Q: The target is a putative zinc ribbon domain-containing protein from Flavobacterium, and the binder is a nanobody.

Target: MENKILCQSCGMPLDTEAVKGTEKNGLKNNEYCKYCYENGAFKDSNMNLDEMRNNVKNQMKKLELHENAIQKAVNILPMLKRWKS

Starting design: QVQLVESGGGVVQPGRSLRLSCAASGFTDSILGSGWYRQAPGKQRELVASIVPFIDYIYYADSVKGRFTISRDNSKNTMYLQMNSLKPEDTAVYYCAKRFLEDYGEPFSVWGQGTQVTVSS

The predicted pose of the binder on its target:
């Protein structure tokens, strides 16, 4: 599987149109998922990187994934567009 | 509704092979990852193998490394577990699980009913 288009906020895959966020005009956004971005804005614009790390970690723990997978997903976050300076 | 259909379990002699299949149907949102778990009588359920494609991650339990292989068929929404060189200690009910997103961002899991694998002479 080569599709590695990821949400630039939370790191989740954007491999279907259904998971993509939306702009104000309703068009799909190819950089952010619907859980992070809707109507042209981040749903939680006050969230910082550390809060996103904890959120991703907690959500992945609910899935009984191995800790190494969780840490790998969390380690991608600082490199995403939303969190780069 | 999302349904998982498992197949491939059975009774085999030590040293033989089985291939388990887990086909998903219904829900089409992104799959966050998939795995095979097993539970032997009197033991807790343990993770045997998992695949999380979007971070290029595959995991195997130490007890099955080199003998079991997890794979996917991208076109069929089907995950497989190839089990080679089976041992009596591999006797268990094997479950597949798939991880999905709901519309409001909460991940959830769907589990198969389980398939019995018995390794005995």
């Amino acid at each position: 599987m080569e599709n590695k288009i990821l949400c630039q906020s939370c790191g989740m895959p954007l491999d279907t149109e259904a998971v993509k966020g939306t702009e104000k005009n309703g068009l799909k956004n190819n950089e952010y998922c619907k859980y992070c971005y809707e109507n042209g804005a981040f749903k939680d614009s006050n969230m910082n990187l550390d809060e996103m790390r904890n959120n991703v970690k907690n959500q992945m723990k609910k899935l009984e994934l191995h800790e190494n997978a969780i840490q790998k997903a969390v380690n991608i976050l600082p490199m995403l567009k939303r969190w780069k300076s | 509704q999302v349904q998982l259909v498992e197949s491939g379990g059975g009774v085999v002699q030590p040293g033989r092979s089985l291939r388990l299949s887990c086909a998903a149907s219904g829900f089409t949102d992104s799959i966050l990852g998939s795995g095979w778990y097993r539970q032997a009588p009197g033991k807790q359920r343990e993770l045997v193998a998992s695949i999380v494609p979007f971070i290029d991650y595959i995991y195997y339990a130490d007890s099955v490394k080199g003998r079991f292989t997890i794979s996917r068929d991208n076109s069929k929404n089907t995950m497989y577990l190839q089990m080679n060189s089976l041992k009596p200690e591999d006797t268990a009910v094997y479950y597949c699980a798939k991880r999905f997103l709901e519309d409001y961002g909460e991940p959830f899991s769907v589990w198969g009913q389980g398939t019995q694998v018995t390794v005995s002479s």

How does the nanobody sit?

A: The structures are predicted, and every effect on binding reflects a model's assessment of the interface, not a measurement. Numbering is sequential along each chain, with no antibody scheme.

In the binder's CDR2, F54 rests on target L6 and P13, while I55 and Y57 lie against the target helix around A69. From CDR3, R99 and P107 meet target L63, as does L32 from CDR1. Framework residues Y37 and R45 reach target E64.

Q: What does the first round, I55->E in CDR2, do?

A: Predicted affinity decreases. Isoleucine lies against target A69, K72 and A73, and its backbone hydrogen-bonds to K72. The variant cannot be placed reliably, but a charged group probably suits the two alanines poorly, even with a lysine nearby.

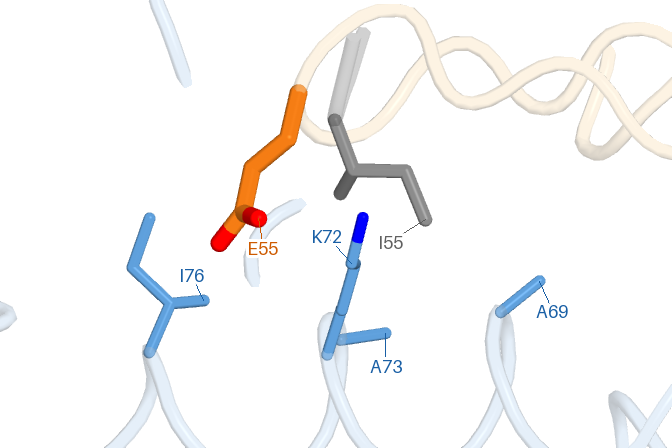
I55->E, with the old side chain in gray, the new in orange, and target A69, K72, A73 and I76 in blue. These views use one predicted model apiece and draw its polar contacts as dashes; the text counts only contacts that most of the models share.

Q: And Y57->M, in the same loop?

A: This is expected to be a weaker binder than the start. Tyrosine hydrogen-bonds to target H66 and touches N68 and A69. No dependable pose emerges for methionine, whose lack of a hydroxyl may be the cost.

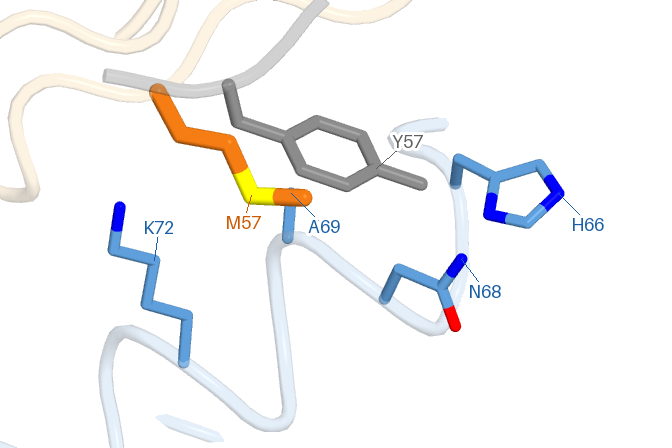
Y57->M beside target H66, N68, A69 and K72.

Q: What about E106->K in CDR3?

A: Predicted affinity is about the same, so the start remains the current lead. Glutamate forms a salt bridge with target K62, whereas lysine finds no lasting partner. That bridge apparently contributes little.

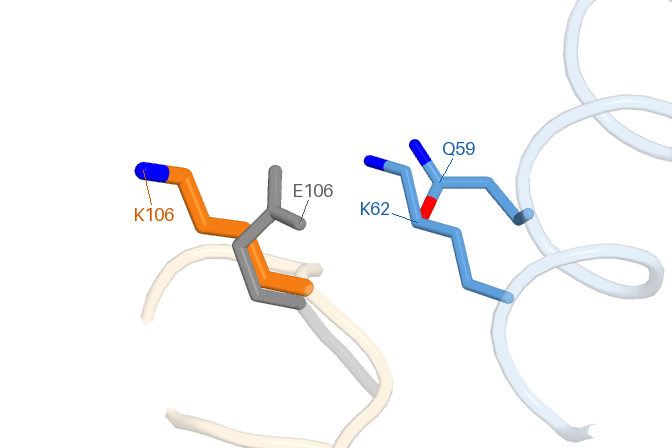
E106->K near target Q59 and K62.

Q: How does Y57->P fare?

A: Predicted affinity decreases. The binding mode is uncertain, but proline cannot supply tyrosine's side-chain hydrogen bond to target H66, and it may also distort CDR2.

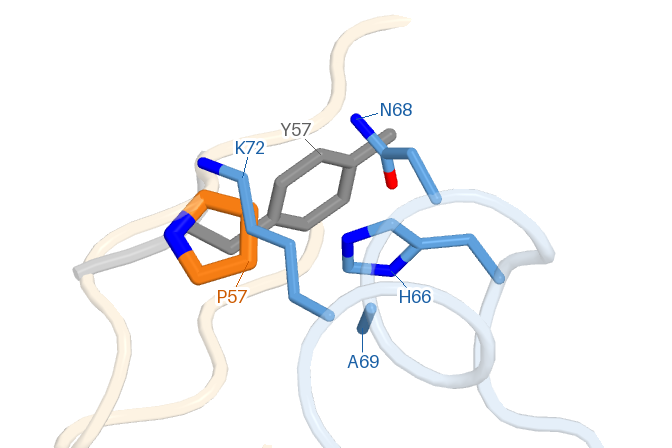
Y57->P with target H66, N68, A69 and K72.

Q: What happens with I55->V?

A: Predicted affinity increases greatly, and this becomes the current lead. Valine, one carbon smaller, still covers target A69, K72 and A73. New packing appears around it: binder V52 against target A69, binder F54 against target M60, and binder Y57 against target H66.

The backbone hydrogen bonds from binder positions 55 and 56 to target K72 disappear, as do both framework links to target E64. The smaller nonpolar side chain plausibly lets CDR2 settle more snugly, outweighing those losses.

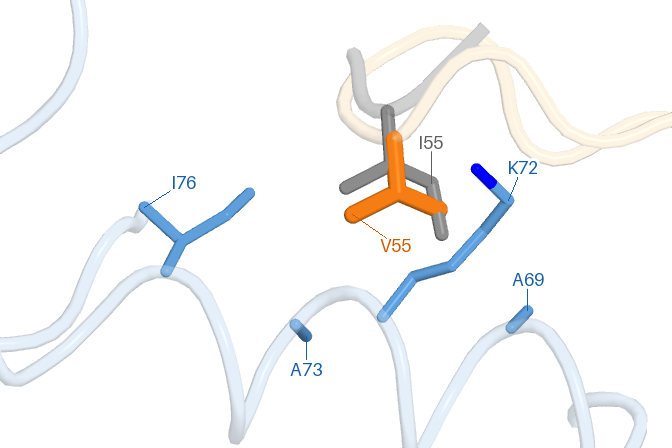
I55->V against target A69, K72, A73 and I76.

Q: With V55 carried forward, what does P107->I do?

A: It is expected to be a much weaker binder. In the current lead, this CDR3 proline sits against target K62 and L63. Isoleucine yields no trustworthy pose, suggesting that hydrophobicity cannot replace the ring's compact shape or its restraint on the loop.

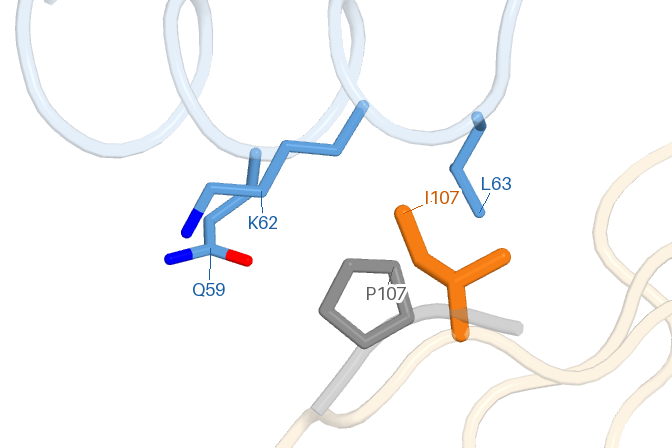
P107->I beside target Q59, K62 and L63.

Q: And F54->K in CDR2?

A: Predicted affinity decreases sharply. Phenylalanine covers a nonpolar patch made of target L6, P13 and M60. The variant's placement is unresolved, but burying a charge there in place of an aromatic ring is probably costly.

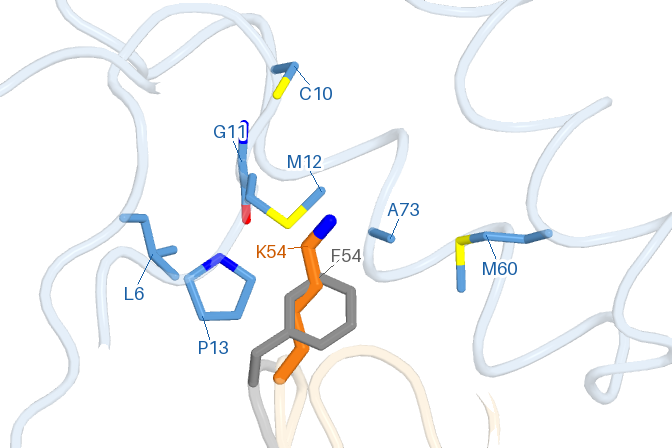
F54->K among target residues including L6, M12, P13 and M60.

Q: What comes of R99->I in CDR3?

A: A much weaker binder is expected. Arginine hydrogen-bonds to the backbone of target L63, lies along L63 and L65, and forms a salt bridge with E64. Isoleucine instead touches target Q59, M60 and L63 in a shifted pose.

Binder Y37 and R45 gain contacts with target L63 and E64 respectively, but binder L32 leaves target M12 and P13, and binder V52 leaves target A69. The long, charged side chain seems to hold the nanobody in register.

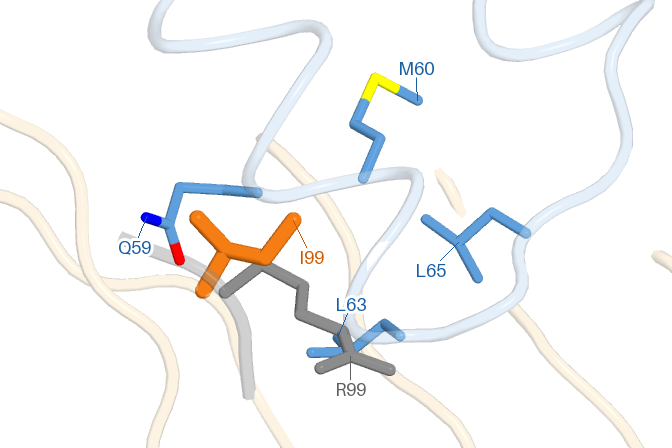
R99->I with target Q59, M60, L63 and L65, the old binder overlaid on the new pose.

Q: How about D56->E in CDR2?

A: Predicted affinity is essentially unchanged, and the mutation is not kept. Aspartate in the current lead touches target M1, and so does glutamate, so the extra length appears to add nothing.

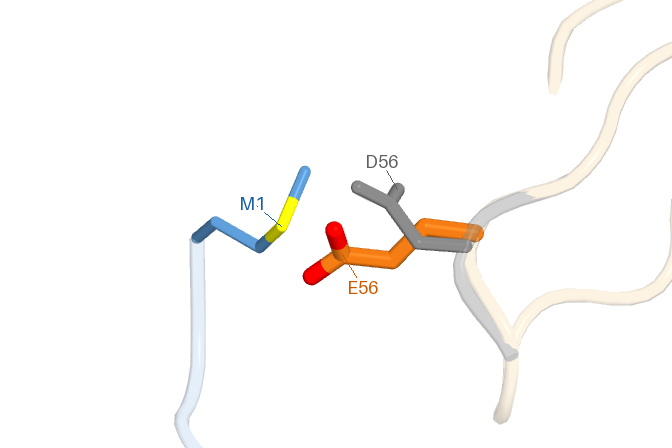
D56->E next to target M1.

Q: What does P107->E give?

A: The variant is expected to be a weaker binder. Glutamate gives up proline's contacts with target K62 and L63 without forming a stable salt bridge to that lysine. Binder L101 also loses target L63, hinting that the disturbance spreads along CDR3.

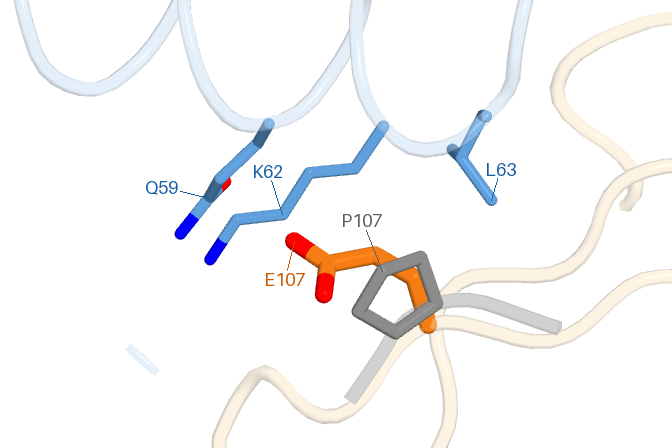
P107->E near target Q59, K62 and L63.

Q: And R99->S?

A: Predicted affinity decreases steeply. There is no reliable structure to inspect, but serine is uncharged and probably too short to reproduce arginine's bonds to target E64 and the L63 backbone.

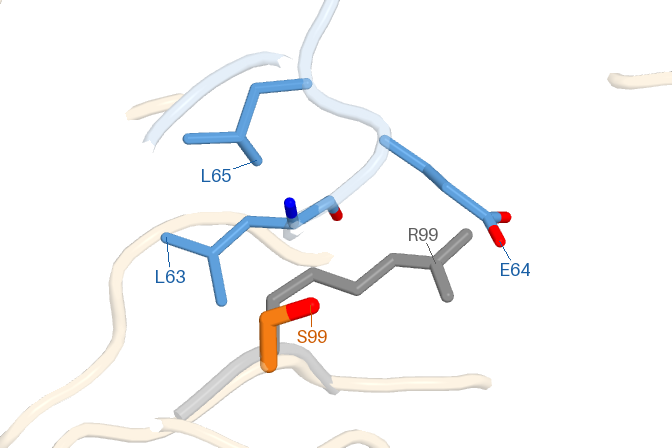
R99->S with target L63, E64 and L65, the variant overlaid on the earlier design's pose.

Q: What about R99->K?

A: This is expected to be a stronger binder, making I55->V + R99->K the current lead. Lysine keeps the hydrogen bond to the target L63 backbone, the packing against L63 and L65, and the salt bridge with E64. Together with the isoleucine and serine results, this suggests a need for both reach and positive charge. The contacts do not explain lysine's edge over arginine.

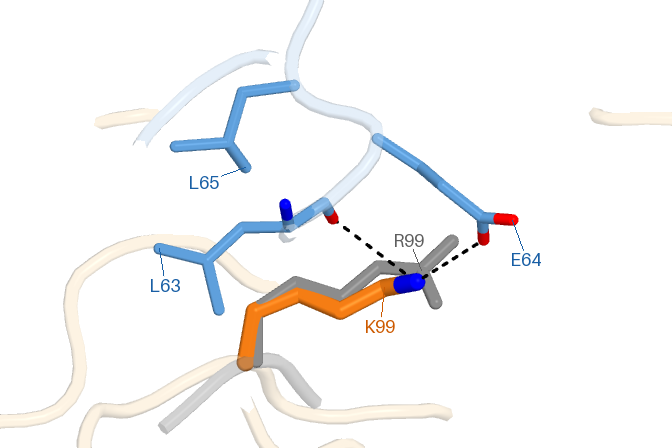
R99->K beside target L63, E64 and L65.

Q: How does F108->V in CDR3 compare with that design?

A: Predicted affinity increases, and the mutation joins the current lead. Both side chains only graze target L63, and binder S30 loses a hydrogen bond to the backbone of target P13. Neither observation accounts for the gain.

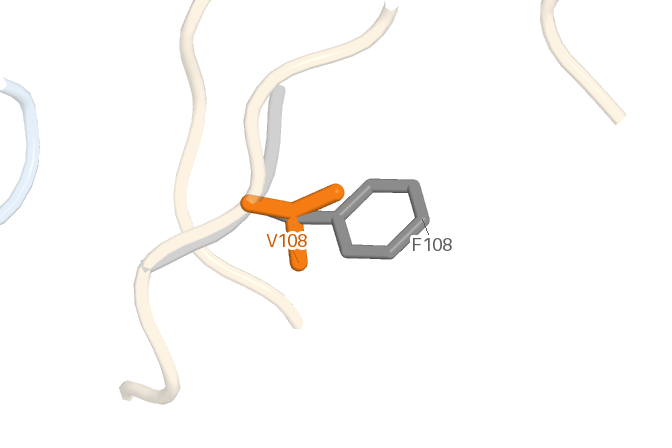
F108->V, with no target residue close enough to draw.

Q: What is the effect of P107->R?

A: There is a large decrease in predicted affinity. Arginine retains contact with target L63 but loses K62, and the backbone of binder G105 no longer bonds to target Q59, although binder S30 regains its bond to target P13. Repulsion from target K62 may contribute, but nonpolar, acidic and basic replacements all do worse, so losing proline's shape is the likelier shared cause.

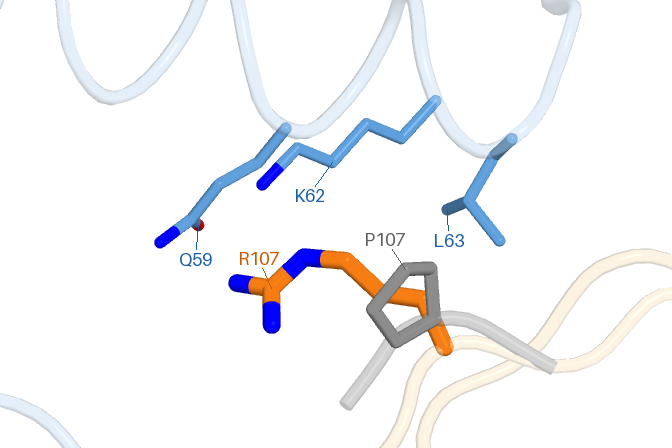
P107->R with target Q59, K62 and L63.

Q: And Y104->N, also in CDR3?

A: Predicted affinity holds about level, so the current lead stays. Tyrosine only brushes target Y35, and asparagine makes no persistent contact. The bond from binder S30 to the target P13 backbone returns, without evident benefit.

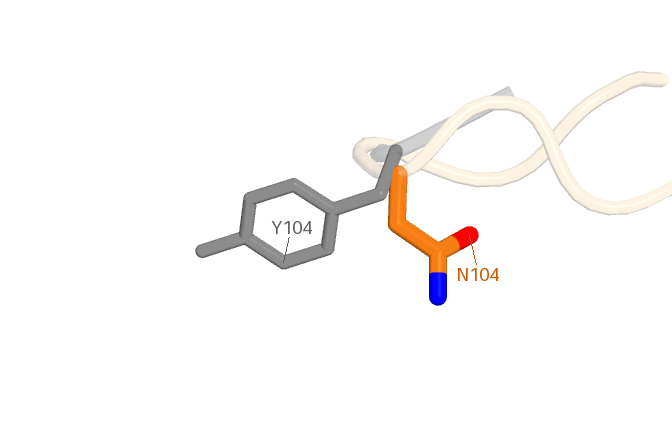
Y104->N, with no target residue near enough to show.

Q: What does Y57->S do?

A: It is expected to bind about as well as the current lead, and is not carried forward. Like tyrosine in that design, serine hydrogen-bonds to target H66 and N68 and touches H66 and A69. Packing against target N68 and K72 is lost, while binder S50 gains a hydrogen bond to target H66 and binder V52 reaches target L65 and H66.

The hydroxyl may therefore matter more than the ring. That fits the methionine and proline results, though those come from the starting design.

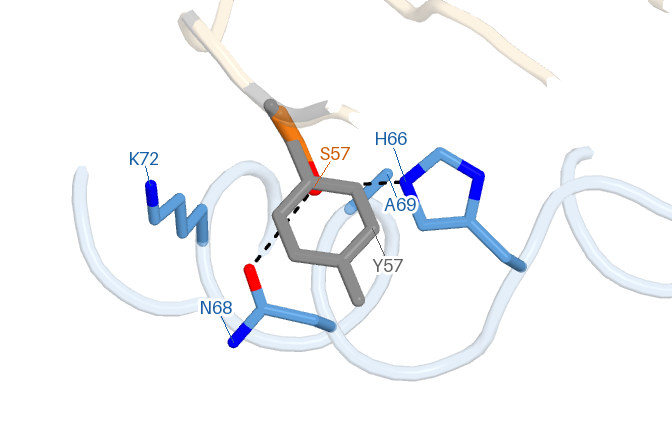
Y57->S beside target H66, N68, A69 and K72.

Q: Which design ranks highest overall?

A: I55->V + R99->K + F108->V, which is expected to be a much stronger binder than the start and has a confidently predicted interface.

Its sequence: QVQLVESGGGVVQPGRSLRLSCAASGFTDSILGSGWYRQAPGKQRELVASIVPFVDYIYYADSVKGRFTISRDNSKNTMYLQMNSLKPEDTAVYYCAKKFLEDYGEPVSVWGQGTQVTVSS

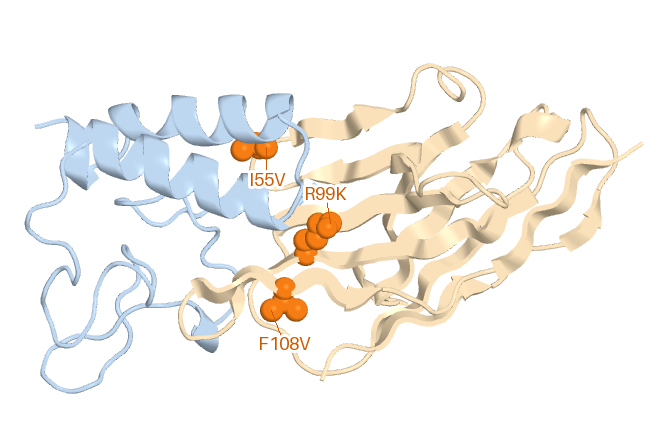
The whole final complex, with the target pale blue, the binder pale orange and the side chains that differ from the start as orange spheres.

Q: So what does this target want from a binder?

A: In CDR2, the predictions favor phenylalanine at 54 over target P13 and M60, a small nonpolar valine at 55 against target A69, K72 and A73, and a hydroxyl-bearing residue at 57 for target H66 and N68.

In CDR3, they favor a long, positive side chain at 99, preferably lysine, to engage target L63, E64 and L65, and proline at 107 against target K62 and L63. Valine is preferred to phenylalanine at 108, for unclear reasons. Binder L32 and L101 also cover target M12 and L63, though no mutation tests them.

Binder positions 56, 104 and 106 tolerate the replacements tried. The predictions argue against charge at 54 or 55, methionine or proline at 57, a shorter uncharged residue at 99, and replacing the proline at 107.